Target, a YokE-like PH domain-containing protein from Jeotgalibaca: MGLILTIDEIHEHMEGLGLLNEQTSKSLLYGQVMPTTGQWLFFGNYALLAKGAYYVFAMEEERIILIPLGKMSGKINKKVDPIFIPFDELEEIKIKGGLMHSVTFLSQENELTLKFAKHGLGMKWHKENLERTMADIHQLADRANNHG

Starting minibinder, 69 residues: NELEREIFAVVKFLFKYEDPELSAAFSEFDDALLRVVEDGDLSPRSIRRFARALREMRRVFRRARRRYQ

A model of the two together, with the target as the first chain:
């Protein structure tokens, strides 16, 4: 049970979109799309991303899913479709440690940085999934970075 | 409700400023909260830990807001 955004709210929304399964449900994290230095250049699927906005992050076998949250409410923004990032578009993934995990996904056309808190944020599902999902992101980074 | 809004305000603040003191206070509060709410531990010790952690988080949050205005 999360006090800000509950796992049931996420599951209900994802199920209605056909996105809920064993893999996606176990990967869920709460994160923020960070502004980059300079101009934000988002193309294709990334063009729907709101700079500084919050998202529920999920992973499928071959893509990332970003579910937008309302800026004021912190609840799922049902008026905005999820954003999908296929793994095969990713050329490099940079992971920085600190007080938070900072993950930068690099493709030919886009640079996307997400921040994930290292603590639960009052959302048990985030705390439970954090270690596993970060390990999966590191594995994805190893795969992408060694594709040469 | 009011506690949820307060937690969300602290979370947004931590994403923006990454204040180490507030992060530590929030982490202790988060652990104490989850122990009571999710684990169902309603022992007097756990309730006192939660109350203390909430009070400390609030104190640290006020100080952090003054620091970064």
């Amino acid at each position: 049970m999360g006090l800000i955004l509950t796992i049931d709210e996420i599951h209900e929304h994802m199920e209605g979109l056909g996105l809920l399964n064993e893999q996606t449900s176990k990967s869920l994290l709460y994160g923020q799309v960070m502004p980059t230095t300079g101009q934000w250049l988002f193309f294709g699927n990334y063009a729907l991303l709101a700079k500084g906005a919050y998202y529920v992050f999920a992973m499928e076998e071959e893509r990332i899913i970003l579910i937008p949250l309302g800026k004021m409410s912190g609840k799922i923004n049902k008026k905005v479709d999820p954003i999908f990032i296929p793994f095969d578009e990713l050329e490099e993934i940079k992971i920085k440690g600190g007080l938070m995990h900072s993950v930068t996904f690099l493709s030919q056309e886009n640079e996307l940085t997400l921040k994930f808190a290292k603590h639960g944020l009052g959302m048990k599902w985030h705390k439970e999934n954090l270690e596993r999902t970060m390990a999966d992101i590191h594995q994805l980074a190893d795969r992408a970075n060694n594709h040469g | 409700n009011e506690l949820e809004r307060e937690i969300f305000a602290v979370v947004k603040f931590l994403f923006k400023y990454e204040d180490p003191e507030l992060s530590a206070a929030f982490s202790e509060f988060d652990d104490a909260l989850l122990r009571v709410v999710e684990d169902g531990d309603l022992s007097p010790r756990s309730i006192r830990r939660f109350a203390r952690a909430l009070r400390e988080m609030r104190r640290v949050f006020r100080r952090a807001r003054r620091r970064y205005q």

The site consisted largely of target loops. The binder's first helix ran from target L3 and I4 to a pocket lined by Y30, Q32, Y54, M100, K115 and L121. Its second helix followed the target's H119–G122 loop toward K124 and K127. All structures and binding effects here were computed, reflecting a model's assessment of each interface rather than any measurement.

Each design mutated the template, meaning the best binder so far, initially the starting sequence. Mutated residues belong to the binder, and the partners they touch belong to the target.

## Design 1: E4W, F8I, E18N

E4 had rested on L3 and F8 on I4 and G74, while E18 touched L99 and M100 and formed a salt bridge with K115. Predicted binding was far weaker. The binder could not be placed reliably; losing the charge pair was one possible cause.

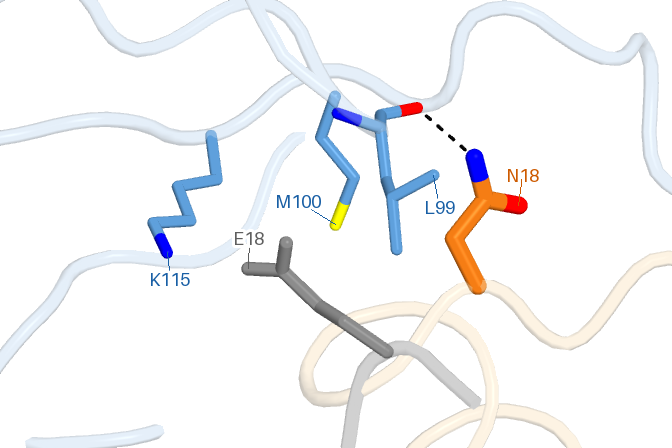
E18N near target L99, M100 and K115, with the old side chain gray, the new one orange and target residues blue. Each close-up shows one of several predicted models, with close polar atoms joined by dashes; the text follows the consensus of the predictions, so the two can differ.

## Design 2: E18N, F26L, D31L, E38Q

E18 and D31 had paired with K115 and K127, respectively; F26 lay against H119 and L121, and E38 against M1 and K124. The modelled interface deteriorated sharply, leaving no dependable pose. Removing three acids that faced target lysines probably cost electrostatic attraction, though the lost ring could also have mattered.

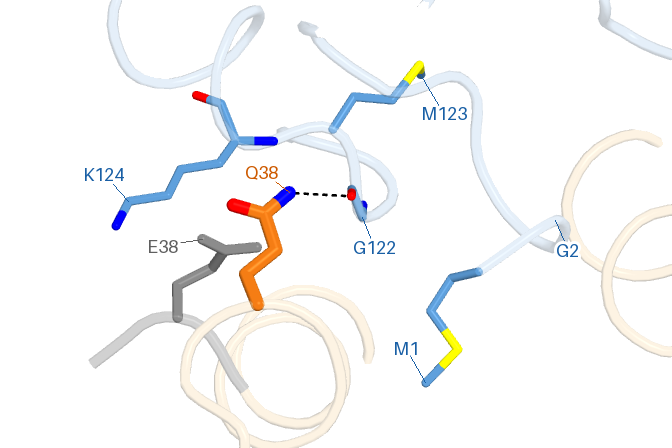
E38Q beside target M1 and K124.

## Design 3: E4I, L14W, D30A

E4 had touched L3, L14 had grazed M100 and H119, and D30 had hydrogen-bonded to the backbone of G120 and G122. The set was predicted to weaken binding. Its placement was uncertain, but an alanine side chain cannot make those hydrogen bonds, and tryptophan may have crowded its neighbours.

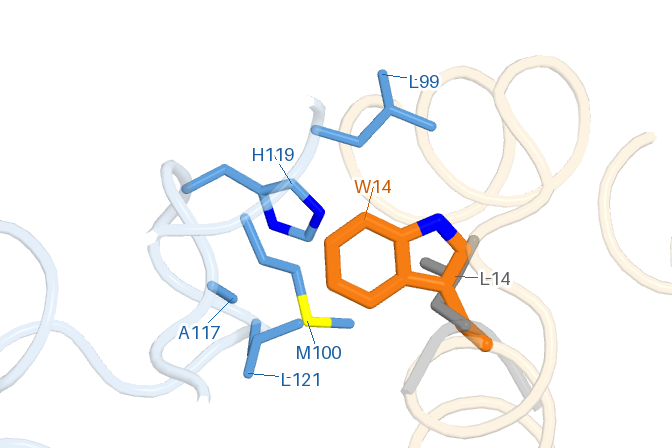
L14W near target M100, H119 and L121.

## Design 4: F8L, V11M, E18L

These mutations replaced F8 against I4 and G74, V11 against L121, and E18 at its K115 salt bridge. The result was a predicted loss, with no trustworthy arrangement to inspect. The missing acid was again a suspect, as was methionine's extra length.

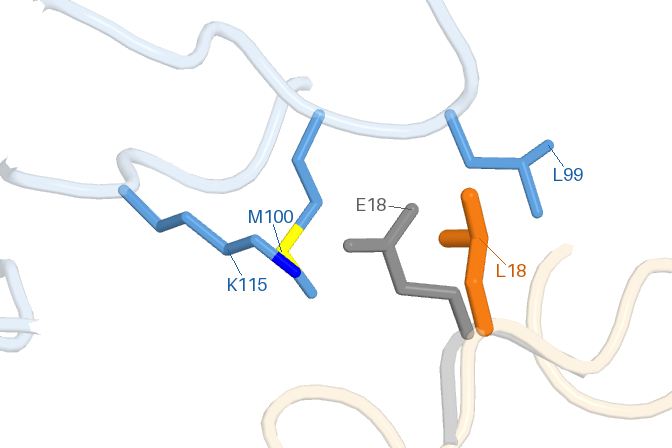
E18L laid onto the earlier design's pose, near target L99, M100 and K115.

## Design 5: F15I, L34E

F15 had occupied the pocket around Y30, Q32 and Y54, and L34 had leaned on K124. Predicted binding was weaker, and the binder's position became unclear. Isoleucine may have filled the pocket less well than a flat ring, although its effect could not be separated from that of L34E.

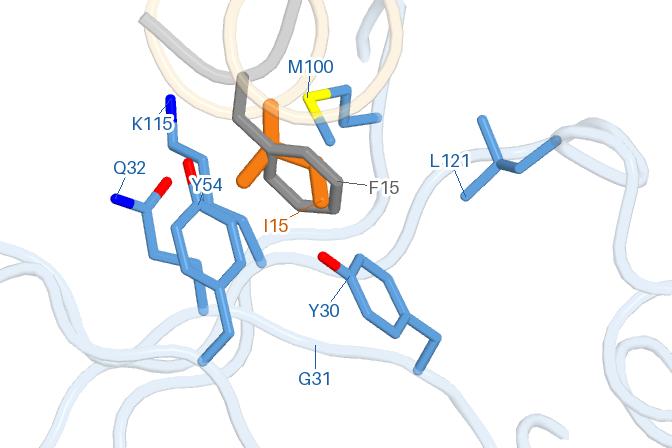
F15I among target Y30, Q32, Y54 and M100.

## Design 6: I7Y, F15W, D31W, L34Q

I7 had contacted L3 and I4, F15 the pocket, D31 the charge of K127, and L34 the neighbouring K124. A large predicted loss followed, without a credible pose. Three bulkier aromatics may have kept the helices from settling. The starting sequence remained the template.

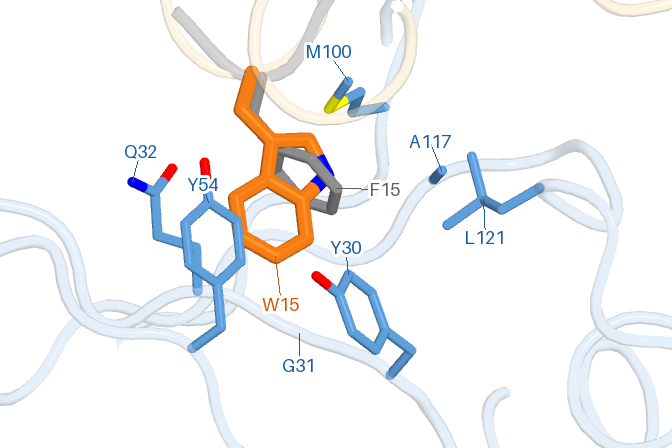
F15W overlaid on the earlier design's pose, among target Y30, Q32, Y54 and L121.

## Design 7: D30S, E38D

D30 had hydrogen-bonded to the G120 and G122 backbone, and E38 had reached M1 and K124. The modelled interface improved greatly, and this design became the template.

S30 bonded to the backbone of L121 and G122 and nestled against L121, while D38 kept the K124 contact. Binder F8 gained target S73, and binder S23 replaced P20 against target L99. A small hydroxyl probably suited the exposed loop backbone better than a carboxylate, since it can donate as well as accept hydrogen bonds and costs less to bury. Neither mutation was tested alone, however.

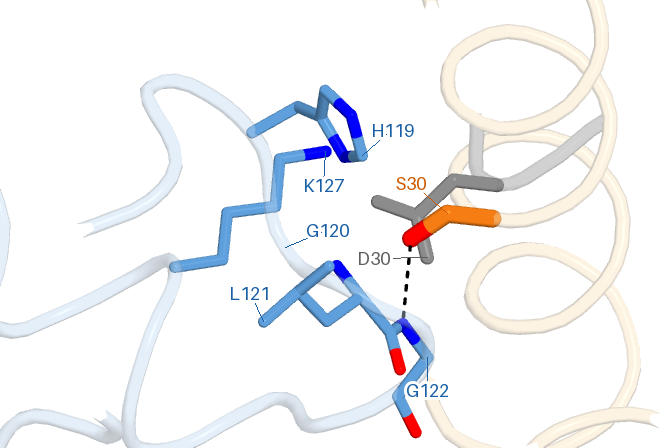
D30S against target G120, L121 and G122.

## Design 8: F26Q, S27T, L33K

F26 had covered H119 and L121, S27 had touched H119, and L33 had only brushed L3 and G122. The combination was predicted to impair binding. Q26 lost H119, although T27 hydrogen-bonded to it and K33 bonded to the G122 backbone. The added bonds apparently did not repay the loss of aromatic packing or the placement of a charge against target L3.

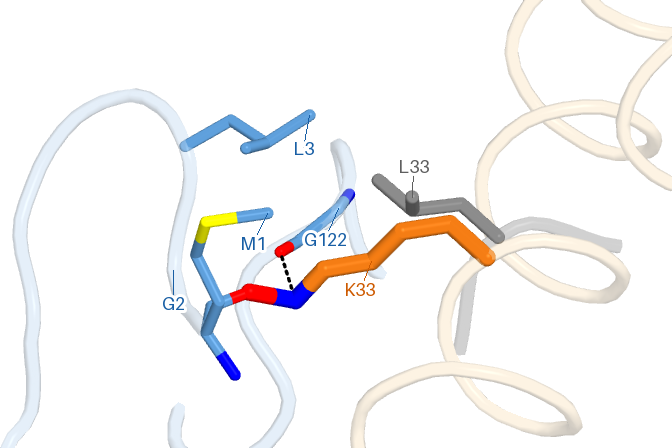
L33K between target L3 and G122.

## Design 9: V11A, L14V, L33M, D38A

In the template, V11 met Y30, L14 met M100, L33 skimmed L3 and G122, and D38 met K124. The modelled interface deteriorated. M33 made fuller contact with its partners, and V14 and A38 kept theirs, but A11 lost Y30 and scarcely reached I4. Thinner hydrophobic packing or the missing acid may have been responsible.

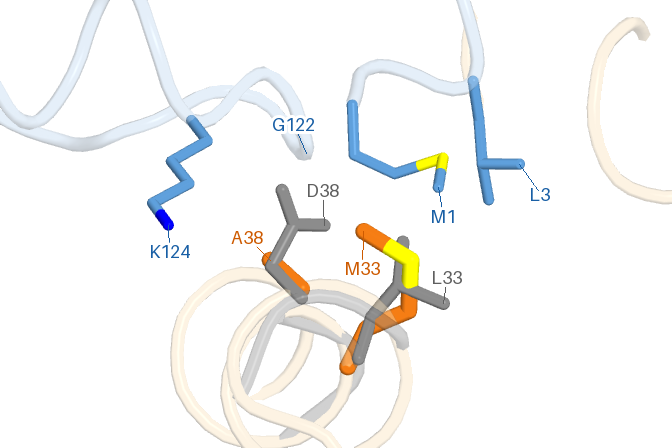
L33M and D38A near target L3, G122 and K124.

## Design 10: S27K, S30N, L33Q

S27 had sat on H119, S30 had bonded to the L121 and G122 backbone, and L33 had lain at the fringe of L3 and G122. Predicted binding was much weaker. K27 retained H119 and Q33 touched L3, but N30 lost the L121 hydrogen bond, and binder L34 lost target G122. The larger amide at position 30 plausibly disturbed the fit along the loop.

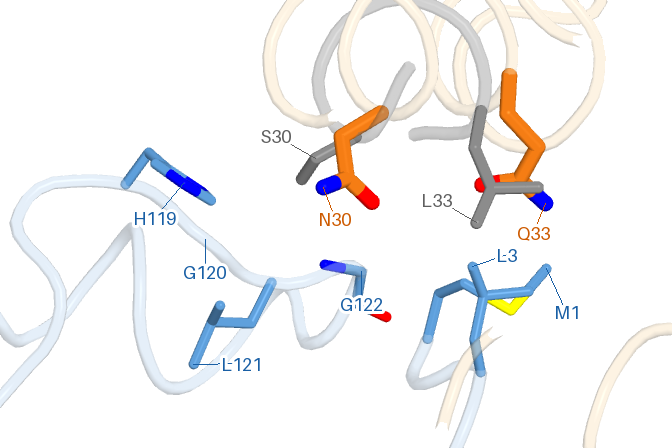
S30N and L33Q near target L3, L121 and G122.

## Design 11: F8L, S27K, F50Y

F8 had spanned I4, S73 and G74, and S27 had met H119; F50, in the third helix, had no consistent target partner. Predicted binding was essentially unchanged, so the template stayed. L8 kept only G74, K27 kept H119, Y50 remained unengaged, and binder K12 gained a hydrogen bond to the target K71 backbone. Tolerance of S27K here pointed toward S30N or L33Q as the trouble in design 10.

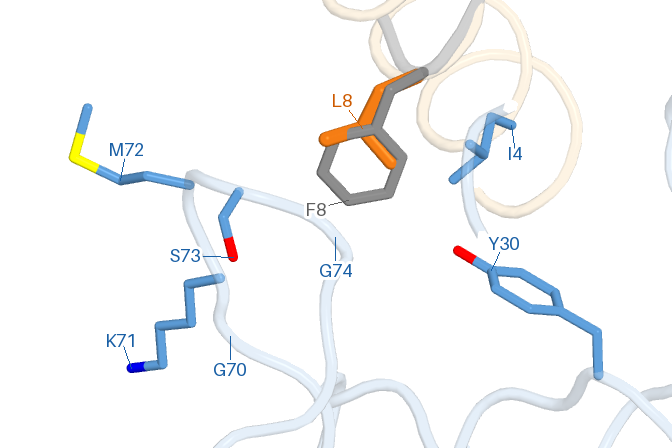
F8L near target I4, S73 and G74.

## Design 12: E4R, F8L, S30N, L33Q

E4 had contacted L3, F8 had covered I4, S73 and G74, S30 had bonded to L121 and G122, and L33 had grazed L3 and G122. Together the mutations were predicted to weaken binding.

R4 hydrogen-bonded to the backbone of L3, I4 and S73, L8 kept I4, and the bond from binder K12 to target K71 reappeared. Yet N30 again bonded only to G122, and binder L34 again lost that residue. The repeated S30N and L33Q pair likely outweighed any benefit on the first helix.

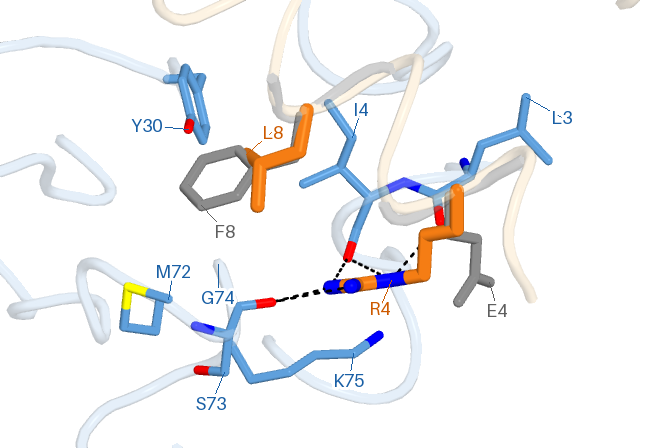
E4R and F8L beside target L3, I4, S73 and K75.

## Design 13: K12I, F15T, E18W, L34W

K12 had lain on Y54, F15 had filled the pocket, E18 had paired with K115, and L34 had touched G122, M123, K124 and K127. The predicted loss was large, and no reliable complex emerged. Shrinking the pocket residue while removing the adjacent salt bridge could explain it, as could the bulk of two tryptophans.

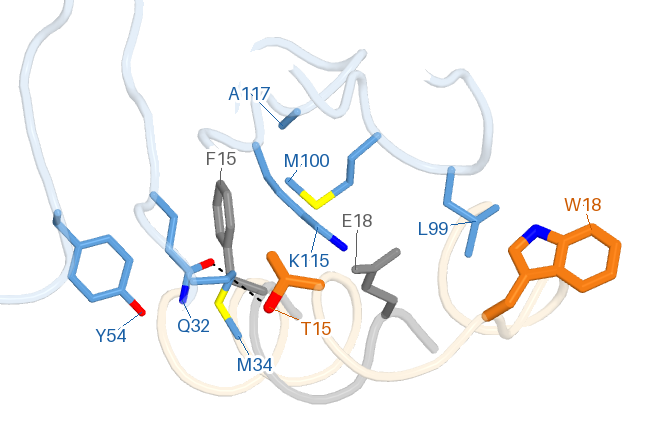
F15T and E18W near target Q32, Y54, M100 and K115.

## Design 14: F26L, S30Y

F26 had rested on H119 and L121, next to the bonds from S30 to the L121 and G122 backbone. The modelled interface deteriorated severely. L26 hardly reached its partners, and Y30 touched I4, L121 and G122 without those hydrogen bonds. Binder I7, D31 and L34 lost target I4, K127 and K124, respectively, suggesting that tyrosine wedged the surfaces apart.

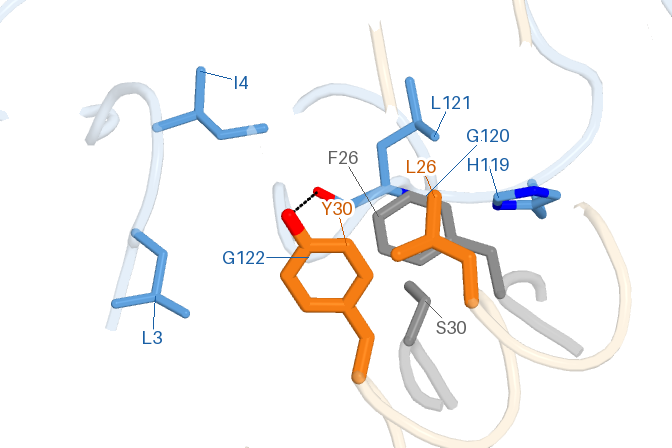
S30Y and F26L near target I4, H119, L121 and G122.

## Design 15: F8L, S27A, L34I

F8 had met I4, S73 and G74, S27 had met H119, and L34 had lain across G122, M123, K124 and K127. This set was predicted to strengthen binding and became the template.

L8 kept G74, A27 kept H119, and I34 kept all but M123. Binder K12 again bonded to target K71, but that had also happened in the neutral design 11. The contacts did not explain the gain; alanine's preference for helices or isoleucine's shape may have contributed.

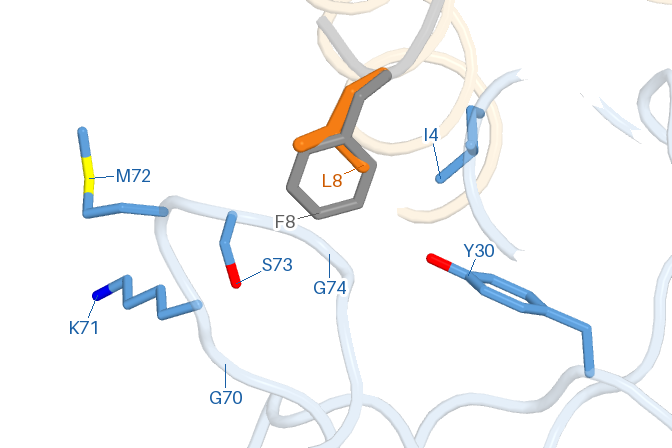
F8L alongside target I4, K71, S73 and G74.

## Design 16: E4R, I7V, K12H, S23N

E4 had touched L3, and I7 both L3 and I4. K12 had rested on Y54 while bonding to K71, and S23 had just reached H119. Predicted binding was stronger, and all four mutations were kept.

R4 hydrogen-bonded to the L3, I4 and S73 backbone despite the nearby positive charge of target K75. V7 preserved its contacts, H12 kept Y54 but lost K71, and N23 touched L99 and hydrogen-bonded to H119. Binder L14, L33 and I34 also picked up target M100, G122 and M123, respectively. The new bonds from R4 and N23 offered a plausible explanation, though neither was isolated.

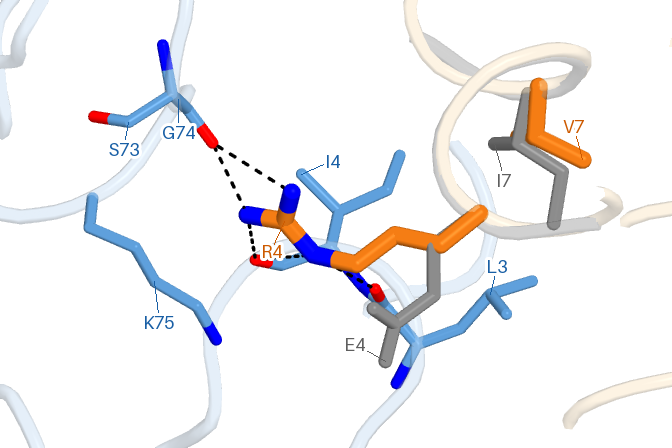
E4R and I7V beside target L3, I4, S73 and K75.

## What the predictions favored

Design 16 was the best overall, with a confidently modelled interface and far stronger predicted binding than the start. It combined D30S and E38D, then F8L, S27A and L34I, then E4R, I7V, K12H and S23N.

Final sequence: NELRREVLAVVHFLFKYEDPELNAAFAEFSDALIRVVDDGDLSPRSIRRFARALREMRRVFRRARRRYQ

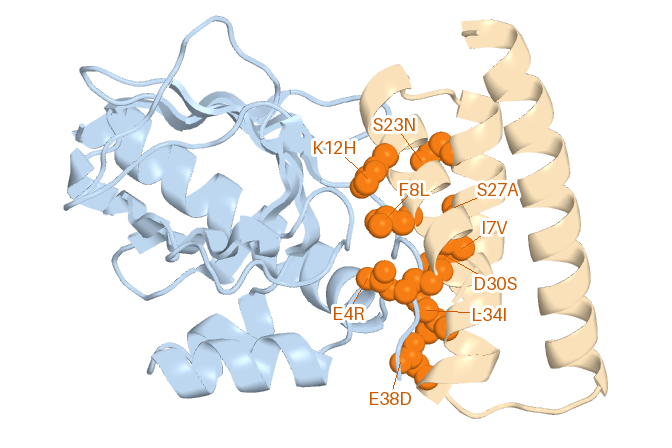
The final complex, with the target pale blue, the binder pale orange and side chains that differ from the start as orange spheres.

Because mutations came in groups, preferences at single positions remained inferences. On the binder's first helix, the predictions favored F15 in the pocket around target Y30, Q32 and Y54, supported by aliphatic residues at 7, 8, 11 and 14. Arginine at 4 could reach exposed target backbone. On the second helix, they favored aromatic F26 over target H119 and L121, a small hydrogen-bonding serine at 30 against the L121–G122 backbone, and hydrophobic residues at 33 and 34. Alanine at 27 and asparagine at 23 fitted beside target H119. Binder acids E18, D31 and D38 completed the interface, pairing with target K115, K127 and K124, respectively.

The predictions disfavored combinations that replaced F15 or F26, removed those acids, enlarged residue 30, made residue 33 polar or introduced tryptophan. Extra hydrogen bonds were no guarantee of a predicted gain: the favored designs kept both phenylalanines, the acids facing the lysines and a close fit along the target's glycine-containing loop.